# Side-chain replacements in a nanobody designed against a DinB family protein

Target, a DinB family protein from Streptomyces aurantiacus: MPTWSGHSGPGRVPDAARHGRVHPLIAHPRSIRGGRNARSTLALKCAGLDDTQARRTAVVPSSMTMIGLGQHLAEIERNWFSRVFAGEDVALLFGDHGGFGFTLDPDRTLQEALATWQTEVERSRELIADAPLDAPGRLSQENATVLGKDSEFLRWILLHMIEEYARHNGHADLIREAVDGVTGA

Starting nanobody (VHH): QVQLQESGGGLVQPGGSLRLSCAASGRTFKYFRMGWFRQAPGKGREFVASISGDGGTTDYTDSVKGRFTISRDNAKNTMYLQMNNLKPEDTATYYCARIKPYRRTLTEEAVSHWGQGTQVTVSS

Modelled complex:
Amino acid sequence: MPTWSGHSGPGRVPDAARHGRVHPLIAHPRSIRGGRNARSTLALKCAGLDDTQARRTAVVPSSMTMIGLGQHLAEIERNWFSRVFAGEDVALLFGDHGGFGFTLDPDRTLQEALATWQTEVERSRELIADAPLDAPGRLSQENATVLGKDSEFLRWILLHMIEEYARHNGHADLIREAVDGVTGA
Amino acid sequence: QVQLQESGGGLVQPGGSLRLSCAASGRTFKYFRMGWFRQAPGKGREFVASISGDGGTTDYTDSVKGRFTISRDNAKNTMYLQMNNLKPEDTATYYCARIKPYRRTLTEEAVSHWGQGTQVTVSS
């Protein structure tokens, strides 16, 4: 199997990793900036689910749901690109009591959650499109105090986003399998 | 490519009002902080006002606070500067600007794209 089709990013998957093709500390700048494969994986894991399935807490004892992951990643996008990088004083997408996206509004559909997430992804991409990787963001004084830093370089933010998506796509894989038996990417 | 086009400049007496408009091309206007800069004869361009992409946060240079109001209409891809109680020292060429998200200082270096400018002259 020269390509790992089960995870949607085969050139960067176990066969590639076991041959030492990519050193973890040497990332191509465009790969870091884009984050494209990780975002596409989330959308694929949501495809074909109805709202009942998407609201199910399928991996006991976790309370995570597929809708909640989508909303959570929308908040993560907004936090790191709009708030931390661009310095915008924007409100939380799902309110102060929204569990950073994990608390579900009874009426929210999977389609609505994904649309919100996709809007934040588009905003993130446009905000950084022309920024150098060593751009030191406009971290607010409040956030600088919380994080113990004056700013975050775009490179670090992008690496952190890769980590966030890798972690949560793993959660999405398990939730999807538990919900309807679909495995792989 | 983003293109920015100002309008609404003119000659006005002290105490008068003008409203500047900036029309932006493309679908990404709503994502970016926008601003107005001005340049008096013989001087550099100075920051006047800025507004966040969603319109929720505004900033003004001290000399215009209380007299100028920046706003935007993302459905129309347009930003505005309402200028009231104009003074002779407000005389300048006014530039619409798209502001880089990662610059802390609101100087010319923070601007990614400039409009062509519109003249505002305040004189009796």

Numbering runs sequentially along each chain, not by an antibody scheme. Every structure and change in binding here is computed, not measured.

The site combines helical target residues (Phe85, Ala86, Arg123, Glu126, Leu127) with loop residues (Glu88 and the stretch from Asp130 to Arg138). The nanobody meets it mainly through CDR1 and CDR3. Every replacement is made in the nanobody, and each mutant is built from and compared with the working design, the best so far.

## Mutant 1

Before aspartate in place of Tyr31, tryptophan in place of Gly53 and lysine in place of Arg103 go on the order sheet, do they hurt binding?

Result: Yes, predicted binding suffers badly, and no reliable pose emerges. Tyr31 in CDR1 normally lies against target Glu122, Arg123 and Glu126, so aspartate may be repelled by the glutamates. Tryptophan adds bulk near target Glu88, while lysine keeps the charge at 103. No single replacement can be blamed.

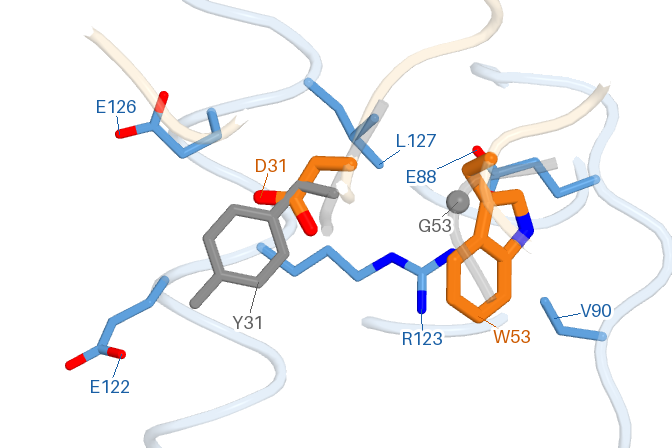
Aspartate at 31 and tryptophan at 53 near target Glu88, Glu122, Arg123 and Glu126, with old side chains gray, new ones orange and target residues blue. Only one of the repeated predictions is pictured each time, with dashes for its possible hydrogen bonds; the text follows the consensus of the predictions, so the two can differ.

## Mutant 2

Is the effect of tyrosine in place of Arg27 and aspartate in place of Pro101 on affinity positive, negative or null?

Result: Strongly negative in the prediction, with the pose uncertain. Arg27 forms a salt bridge with target Glu122, which tyrosine cannot. Pro101 in CDR3 rests on target Ala86 and Leu127, a nonpolar surface where a charge is probably costly.

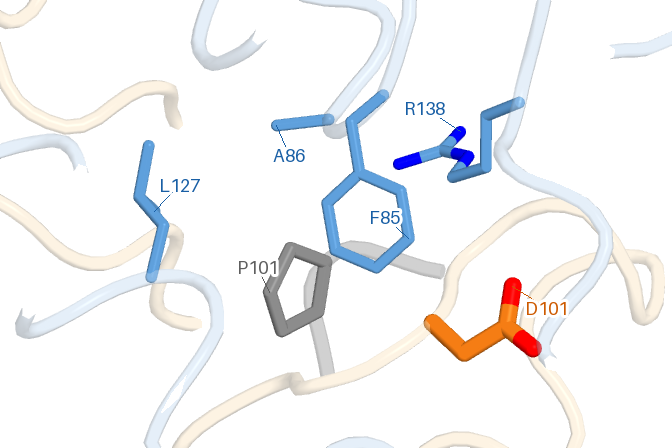
Aspartate at 101, laid onto the earlier pose, near target Ala86 and Leu127.

## Mutant 3

Do serine in place of Thr57, methionine in place of Arg103 and aspartate in place of Thr105 damage the interface?

Result: No, binding likely benefits, and this becomes the working design. Methionine keeps the backbone hydrogen bond to target Arg138, while neither Ser57 nor Asp105 makes a lasting contact. The contacts do not explain the gain.

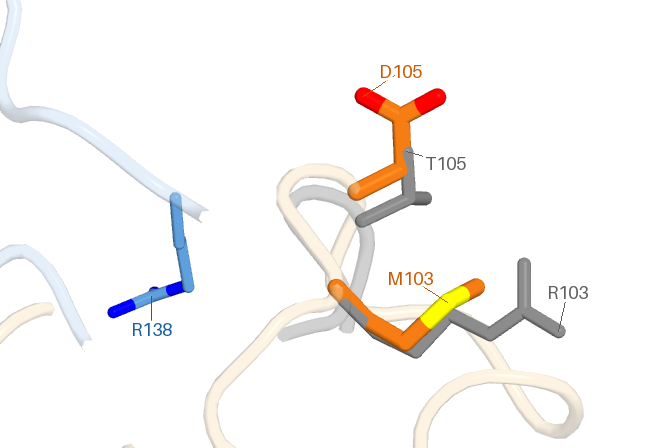
Methionine at 103 and aspartate at 105, with target Arg138.

## Mutant 4

Is it true that lysine in place of Arg33 and glycine in place of Leu106 leave binding unaffected?

Result: No, predicted binding drops sharply. Arg33 pairs with target Glu88, whereas the shorter lysine holds no contact despite its matching charge. Position 106 stays off the target, though glycine there could loosen CDR3.

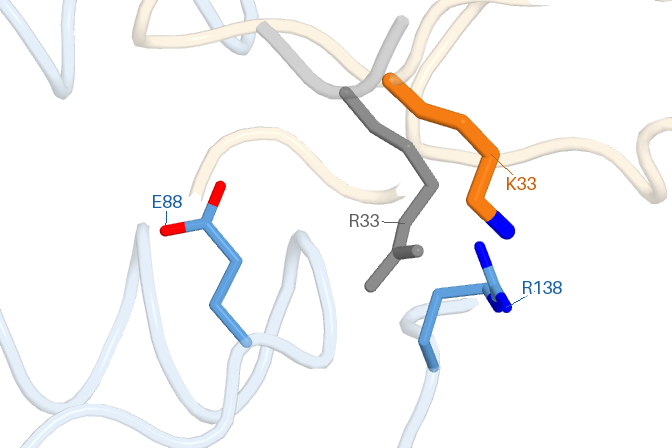
Lysine at 33 near target Glu88 and Arg138.

## Mutant 5

Before ordering lysine in place of Phe32, tyrosine in place of Pro101 and aspartate in place of Tyr102, should we expect harm to binding?

Result: Yes, a large loss is predicted, without a trustworthy pose. Phe32 covers target Glu126 and Leu127, and Tyr102 sits among target Phe85, Ala131, Pro132 and Ala135. Trading both rings for charges probably spoils this packing, and tyrosine may not fit proline's space.

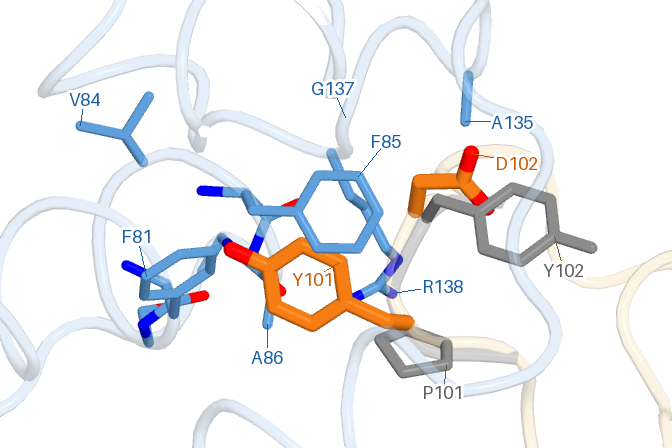
Tyrosine at 101 and aspartate at 102, laid onto the earlier pose, near target Phe85, Ala86 and Ala135.

## Mutant 6

Is the effect of glutamine in place of Tyr31 positive, negative or null?

Result: Negative, by a wide predicted margin, and the pose is in doubt. Tyr31 hydrogen-bonds to target Glu122 and spreads across that residue, Arg123 and Glu126. Glutamine can also form hydrogen bonds, so this lone replacement suggests that the broad aromatic face is what matters.

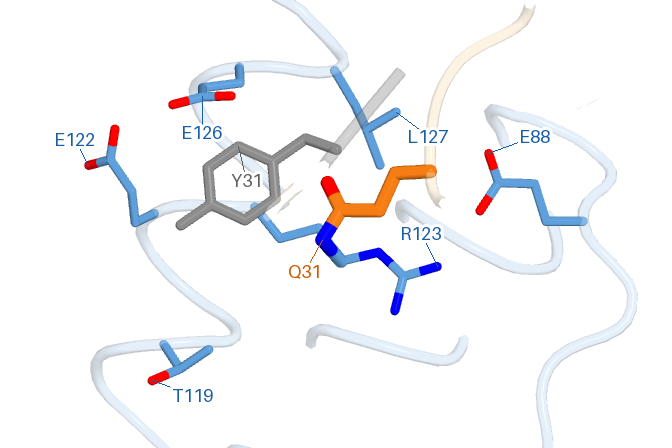
Glutamine at 31 near target Glu122, Arg123 and Glu126.

## Mutant 7

Can you tell whether tyrosine in place of Arg27 and lysine in place of Met103 damage the interface?

Result: They likely improve binding, and both enter the working design. Arg27 by now only grazes target Glu122, and tyrosine just brushes target Glu126. Lys103 keeps the backbone bond to target Arg138. The nanobody's Thr28 trades packing for hydrogen bonds with Glu126, perhaps offsetting Tyr31's lost contact with Glu122. Both replacements also appear in mutants 1 or 2, which points to their companions as the trouble there.

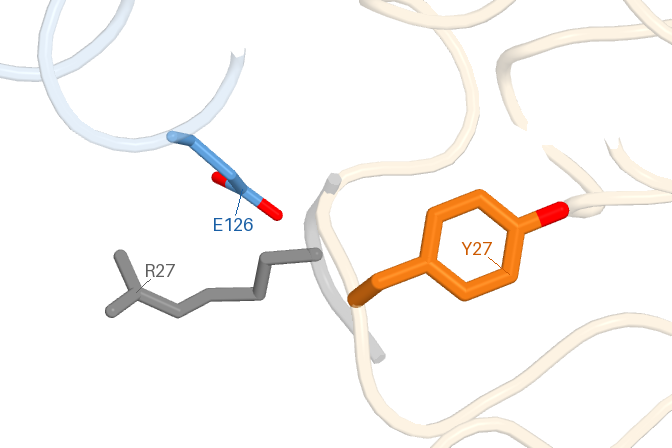
Tyrosine at 27 near target Glu126, with the old binder laid onto the new pose.

## Mutant 8

Is binding unaffected by glutamate in place of Arg98, arginine in place of Pro101 and glutamate in place of Tyr102?

Result: No, predicted binding falls steeply, and no dependable pose is found. Arg98 only skims target Asp130, but glutamate would bring like charges together. The other two replacements put charges against the nonpolar patch around target Phe85 and Leu127, probably the greater cost.

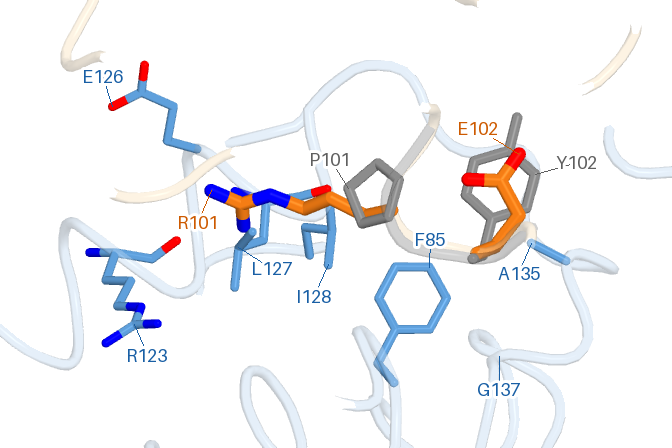
Arginine at 101 and glutamate at 102, laid onto the earlier pose, near target Phe85, Leu127 and Ala135.

## Mutant 9

Before arginine in place of Tyr31, alanine in place of Phe32 and lysine in place of Pro101 are ordered, do they hurt binding?

Result: Yes, severely in the model, which cannot settle on a pose. The original three residues together cover target Ala86, Arg123, Glu126 and Leu127. Alanine likely leaves a gap, and two flexible, charged chains seem poor substitutes for rings.

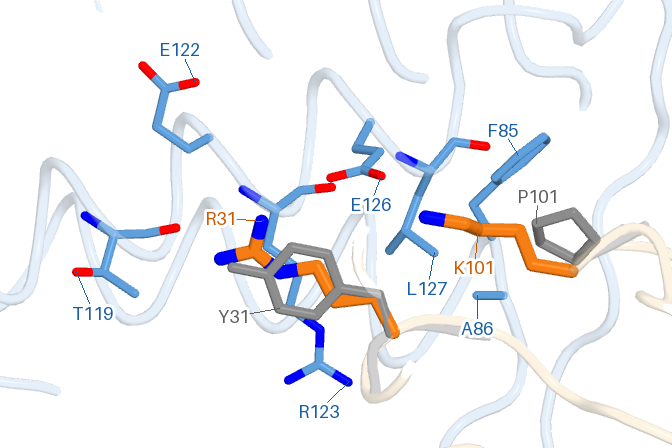
Arginine at 31 and lysine at 101, laid onto the earlier pose, near target Ala86, Arg123 and Leu127.

## Mutant 10

Is the effect of leucine in place of Pro101 positive, negative or null?

Result: Heavily negative, as computed, with no reliable pose. Leucine is nonpolar, like target Ala86 and Leu127 beneath the proline, so hydrophobicity alone appears insufficient. Proline's compact ring and its restraint on the CDR3 backbone would account for the losses in every mutant that replaces it.

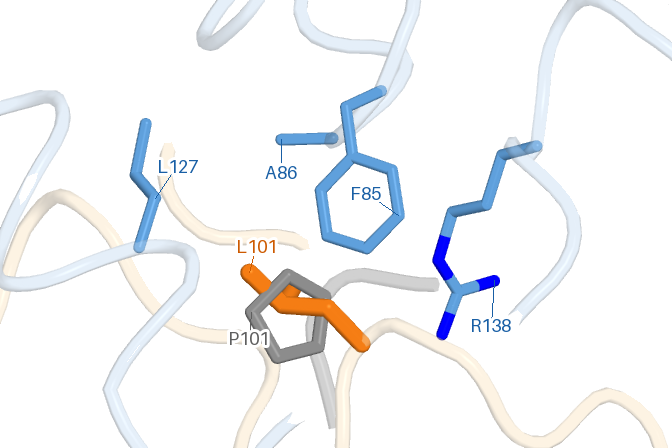
Leucine at 101 near target Phe85, Ala86 and Leu127.

## Mutant 11

Does isoleucine in place of Arg104 damage the interface?

Result: No, binding likely benefits, and isoleucine joins the working design. Arg104 leans on target Arg138 and hydrogen-bonds to the backbone of target Leu139, while isoleucine makes no persistent contact. However, the nanobody's Arg33 now packs against Arg138, and its Gly53 and Asp54 gain backbone hydrogen bonds to target Glu88. Removing a positive charge beside Arg138 may let the loops seat better.

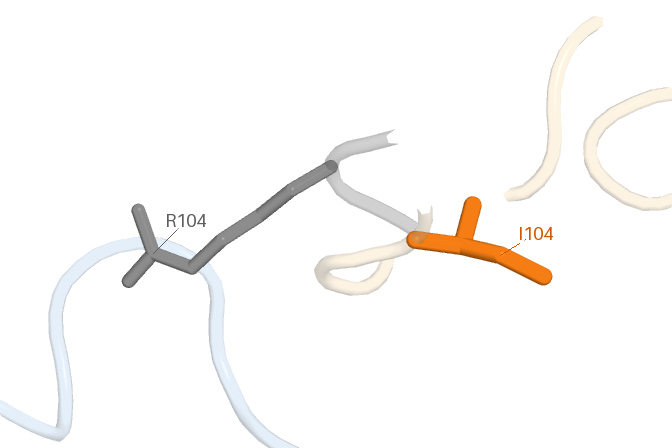
Isoleucine at 104, with the old binder laid onto the new pose and no target residue close enough to draw.

## Mutant 12

Is it true that leucine in place of Lys103 leaves binding unaffected?

Result: No, a large drop is predicted. Lys103 lies along target Pro136 and Arg138 and makes a backbone-to-backbone hydrogen bond with Pro136. Leucine has only a backbone bond to Arg138. Despite some new contacts, the nanobody's Asp54 and Lys100 lose hydrogen bonds, and Pro101 leaves target Phe85. Since arginine and methionine also serve at 103, a long, flexible chain may matter more than charge.

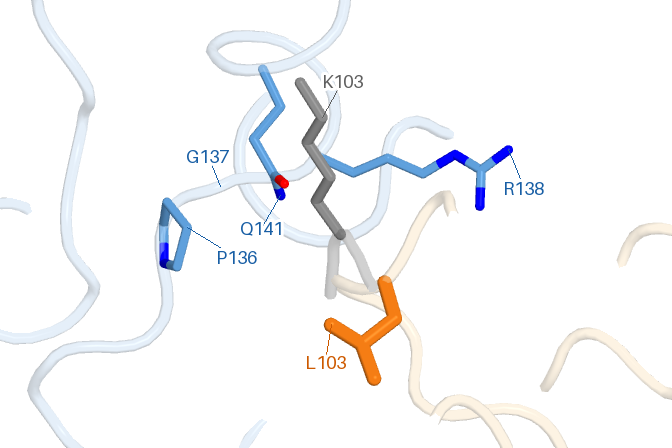
Leucine at 103 near target Pro136 and Arg138.

## Mutant 13

Before proline in place of Tyr31 and glycine in place of Ile99 go on order, do they hurt binding?

Result: Yes, predicted binding suffers greatly, and the pose is unresolved. Proline removes the aromatic face from target Arg123 and Glu126 and may bend CDR1. Ile99 hardly reaches target Arg138, but glycine could slacken CDR3.

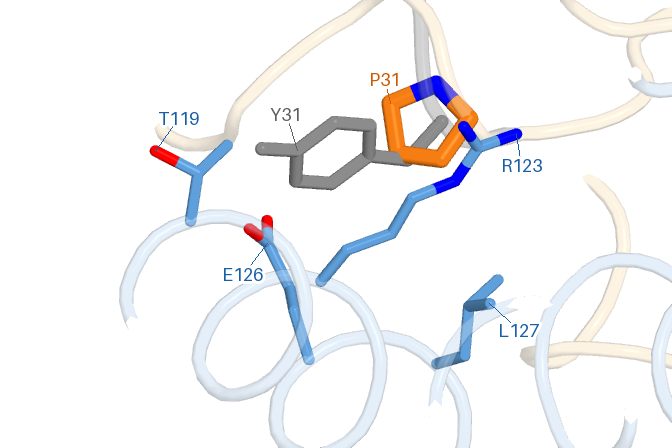
Proline at 31, laid onto the earlier pose, near target Arg123 and Glu126.

## Mutant 14

Is the effect of phenylalanine in place of Tyr27 positive, negative or null?

Result: Essentially null in the prediction, so the working design keeps tyrosine. Either ring only brushes target Glu126, and the hydroxyl appears dispensable.

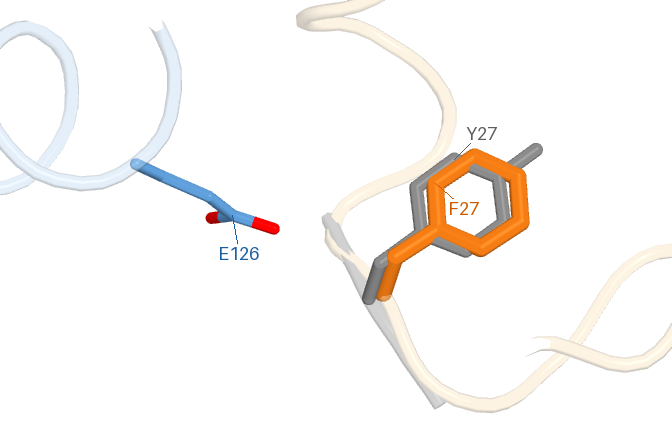
Phenylalanine at 27 near target Glu126.

## Mutant 15

Do lysine in place of Gly53, arginine in place of Asp54 and glutamate in place of Lys103 damage the interface?

Result: Yes, binding likely suffers badly, with no credible pose. Positive charges in CDR2 might seem to suit target Glu88, but Gly53 and Asp54 hold it through backbone hydrogen bonds, which bulkier residues may disrupt. Glutamate could also disturb the packing on target Pro136 and Arg138.

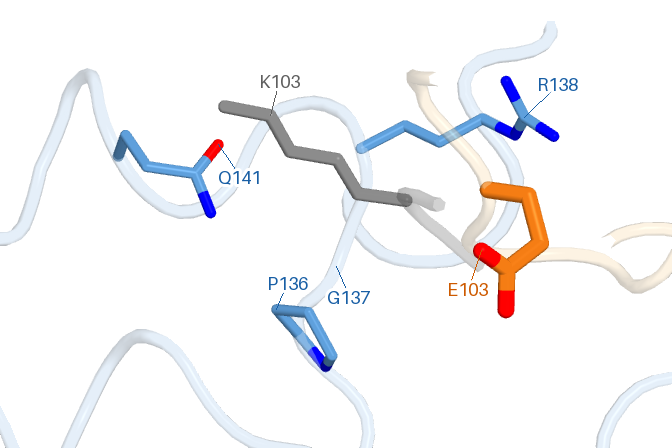
Glutamate at 103, laid onto the earlier pose, near target Pro136 and Arg138.

## Mutant 16

Is binding unaffected by tyrosine in place of Asp54 and aspartate in place of Ile99?

Result: No, predicted binding drops a long way. Position 54 gives up target Glu88 to pack and hydrogen-bond with target Arg123, while position 99 remains marginal. The pose shifts: Pro101 loses target Phe85, and Tyr102 loses target Pro136 and Arg138. The new contact seems a poor trade for these.

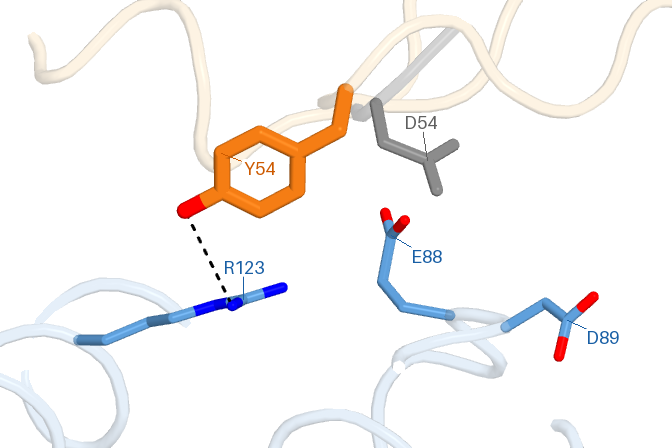
Tyrosine at 54 near target Glu88 and Arg123.

## Mutant 17

Before we order arginine in place of Tyr31, serine in place of Asp54 and arginine in place of Lys100, do they hurt binding?

Result: Yes, the predicted loss is large. Ser54 and Arg100 keep the backbone bonds to target Glu88 and Arg138, respectively. Arg31 still touches target Arg123, but it loses Glu126 and sits close to the positive charges of target Arg78 and Arg123, making it the likeliest cause. Pro101 also slips off target Phe85.

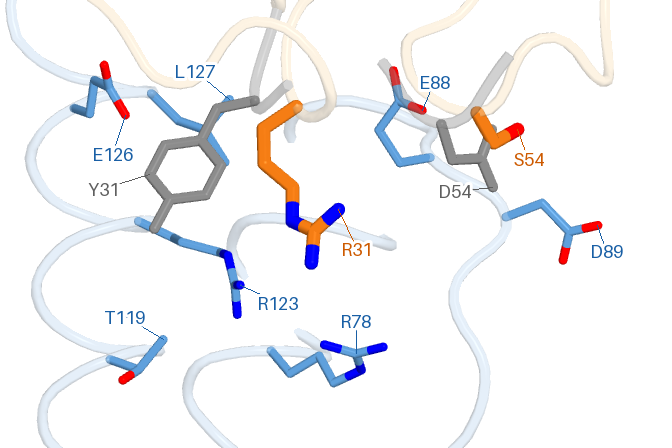
Arginine at 31 and serine at 54 near target Arg78, Glu88 and Arg123.

## Mutant 18

Is the effect of aspartate in place of Tyr31, aspartate in place of Lys100 and tryptophan in place of Lys103 positive, negative or null?

Result: Strongly negative in the model, with no convincing pose. The ring over target Arg123 and Glu126 is gone again, which may suffice. Aspartate at 100 and bulky tryptophan could further unsettle the backbone bonds to target Arg138 and Pro136.

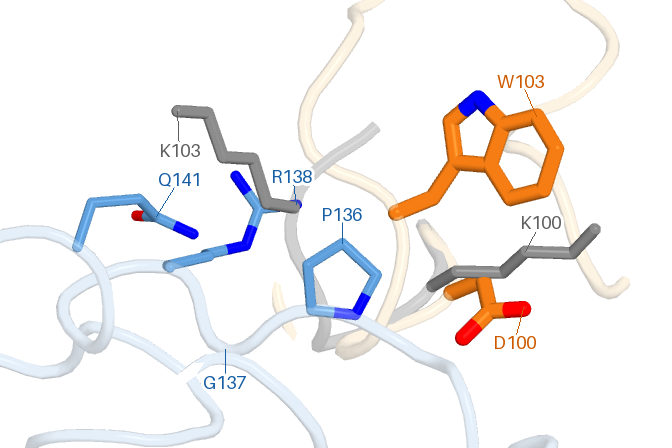
Aspartate at 100 and tryptophan at 103, laid onto the earlier pose, near target Pro136 and Arg138.

## What the target wants

The best design overall is mutant 11: QVQLQESGGGLVQPGGSLRLSCAASGYTFKYFRMGWFRQAPGKGREFVASISGDGGSTDYTDSVKGRFTISRDNAKNTMYLQMNNLKPEDTATYYCARIKPYKIDLTEEAVSHWGQGTQVTVSS

It carries Tyr27, Ser57, Lys103, Ile104 and Asp105. Its predicted binding is far better than the starting nanobody's, and its interface is modelled with confidence.

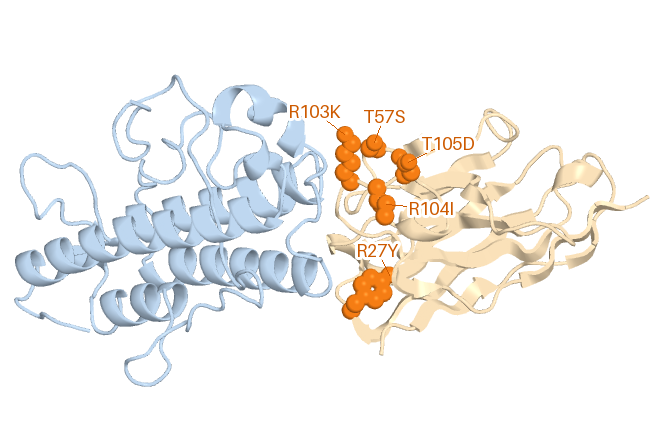
The final complex, with the target pale blue, the binder pale orange and side chains that differ from the start as orange spheres.

The predictions favor a core of rings: Tyr31 over target Arg123 and Glu126, Phe32 over Glu126 and Leu127, Pro101 against Phe85, Ala86 and Leu127, and Tyr102 in the nonpolar patch from Phe85 to Pro136. The evidence is firmest for Tyr31 and Pro101, each tested alone.

Around this core, they favor Thr28 hydrogen-bonding to target Glu126, arginine at 33, small residues at 53 and 54 beside target Glu88, and a CDR3 backbone that bonds to target Pro136 and Arg138. Position 103 suits a long, flexible chain such as lysine, position 104 does better with isoleucine than arginine, and position 27 accepts tyrosine or phenylalanine.

They argue against charges in the core, any replacement tried for Pro101, leucine at 103 and, less directly, bulk at 53 and 54.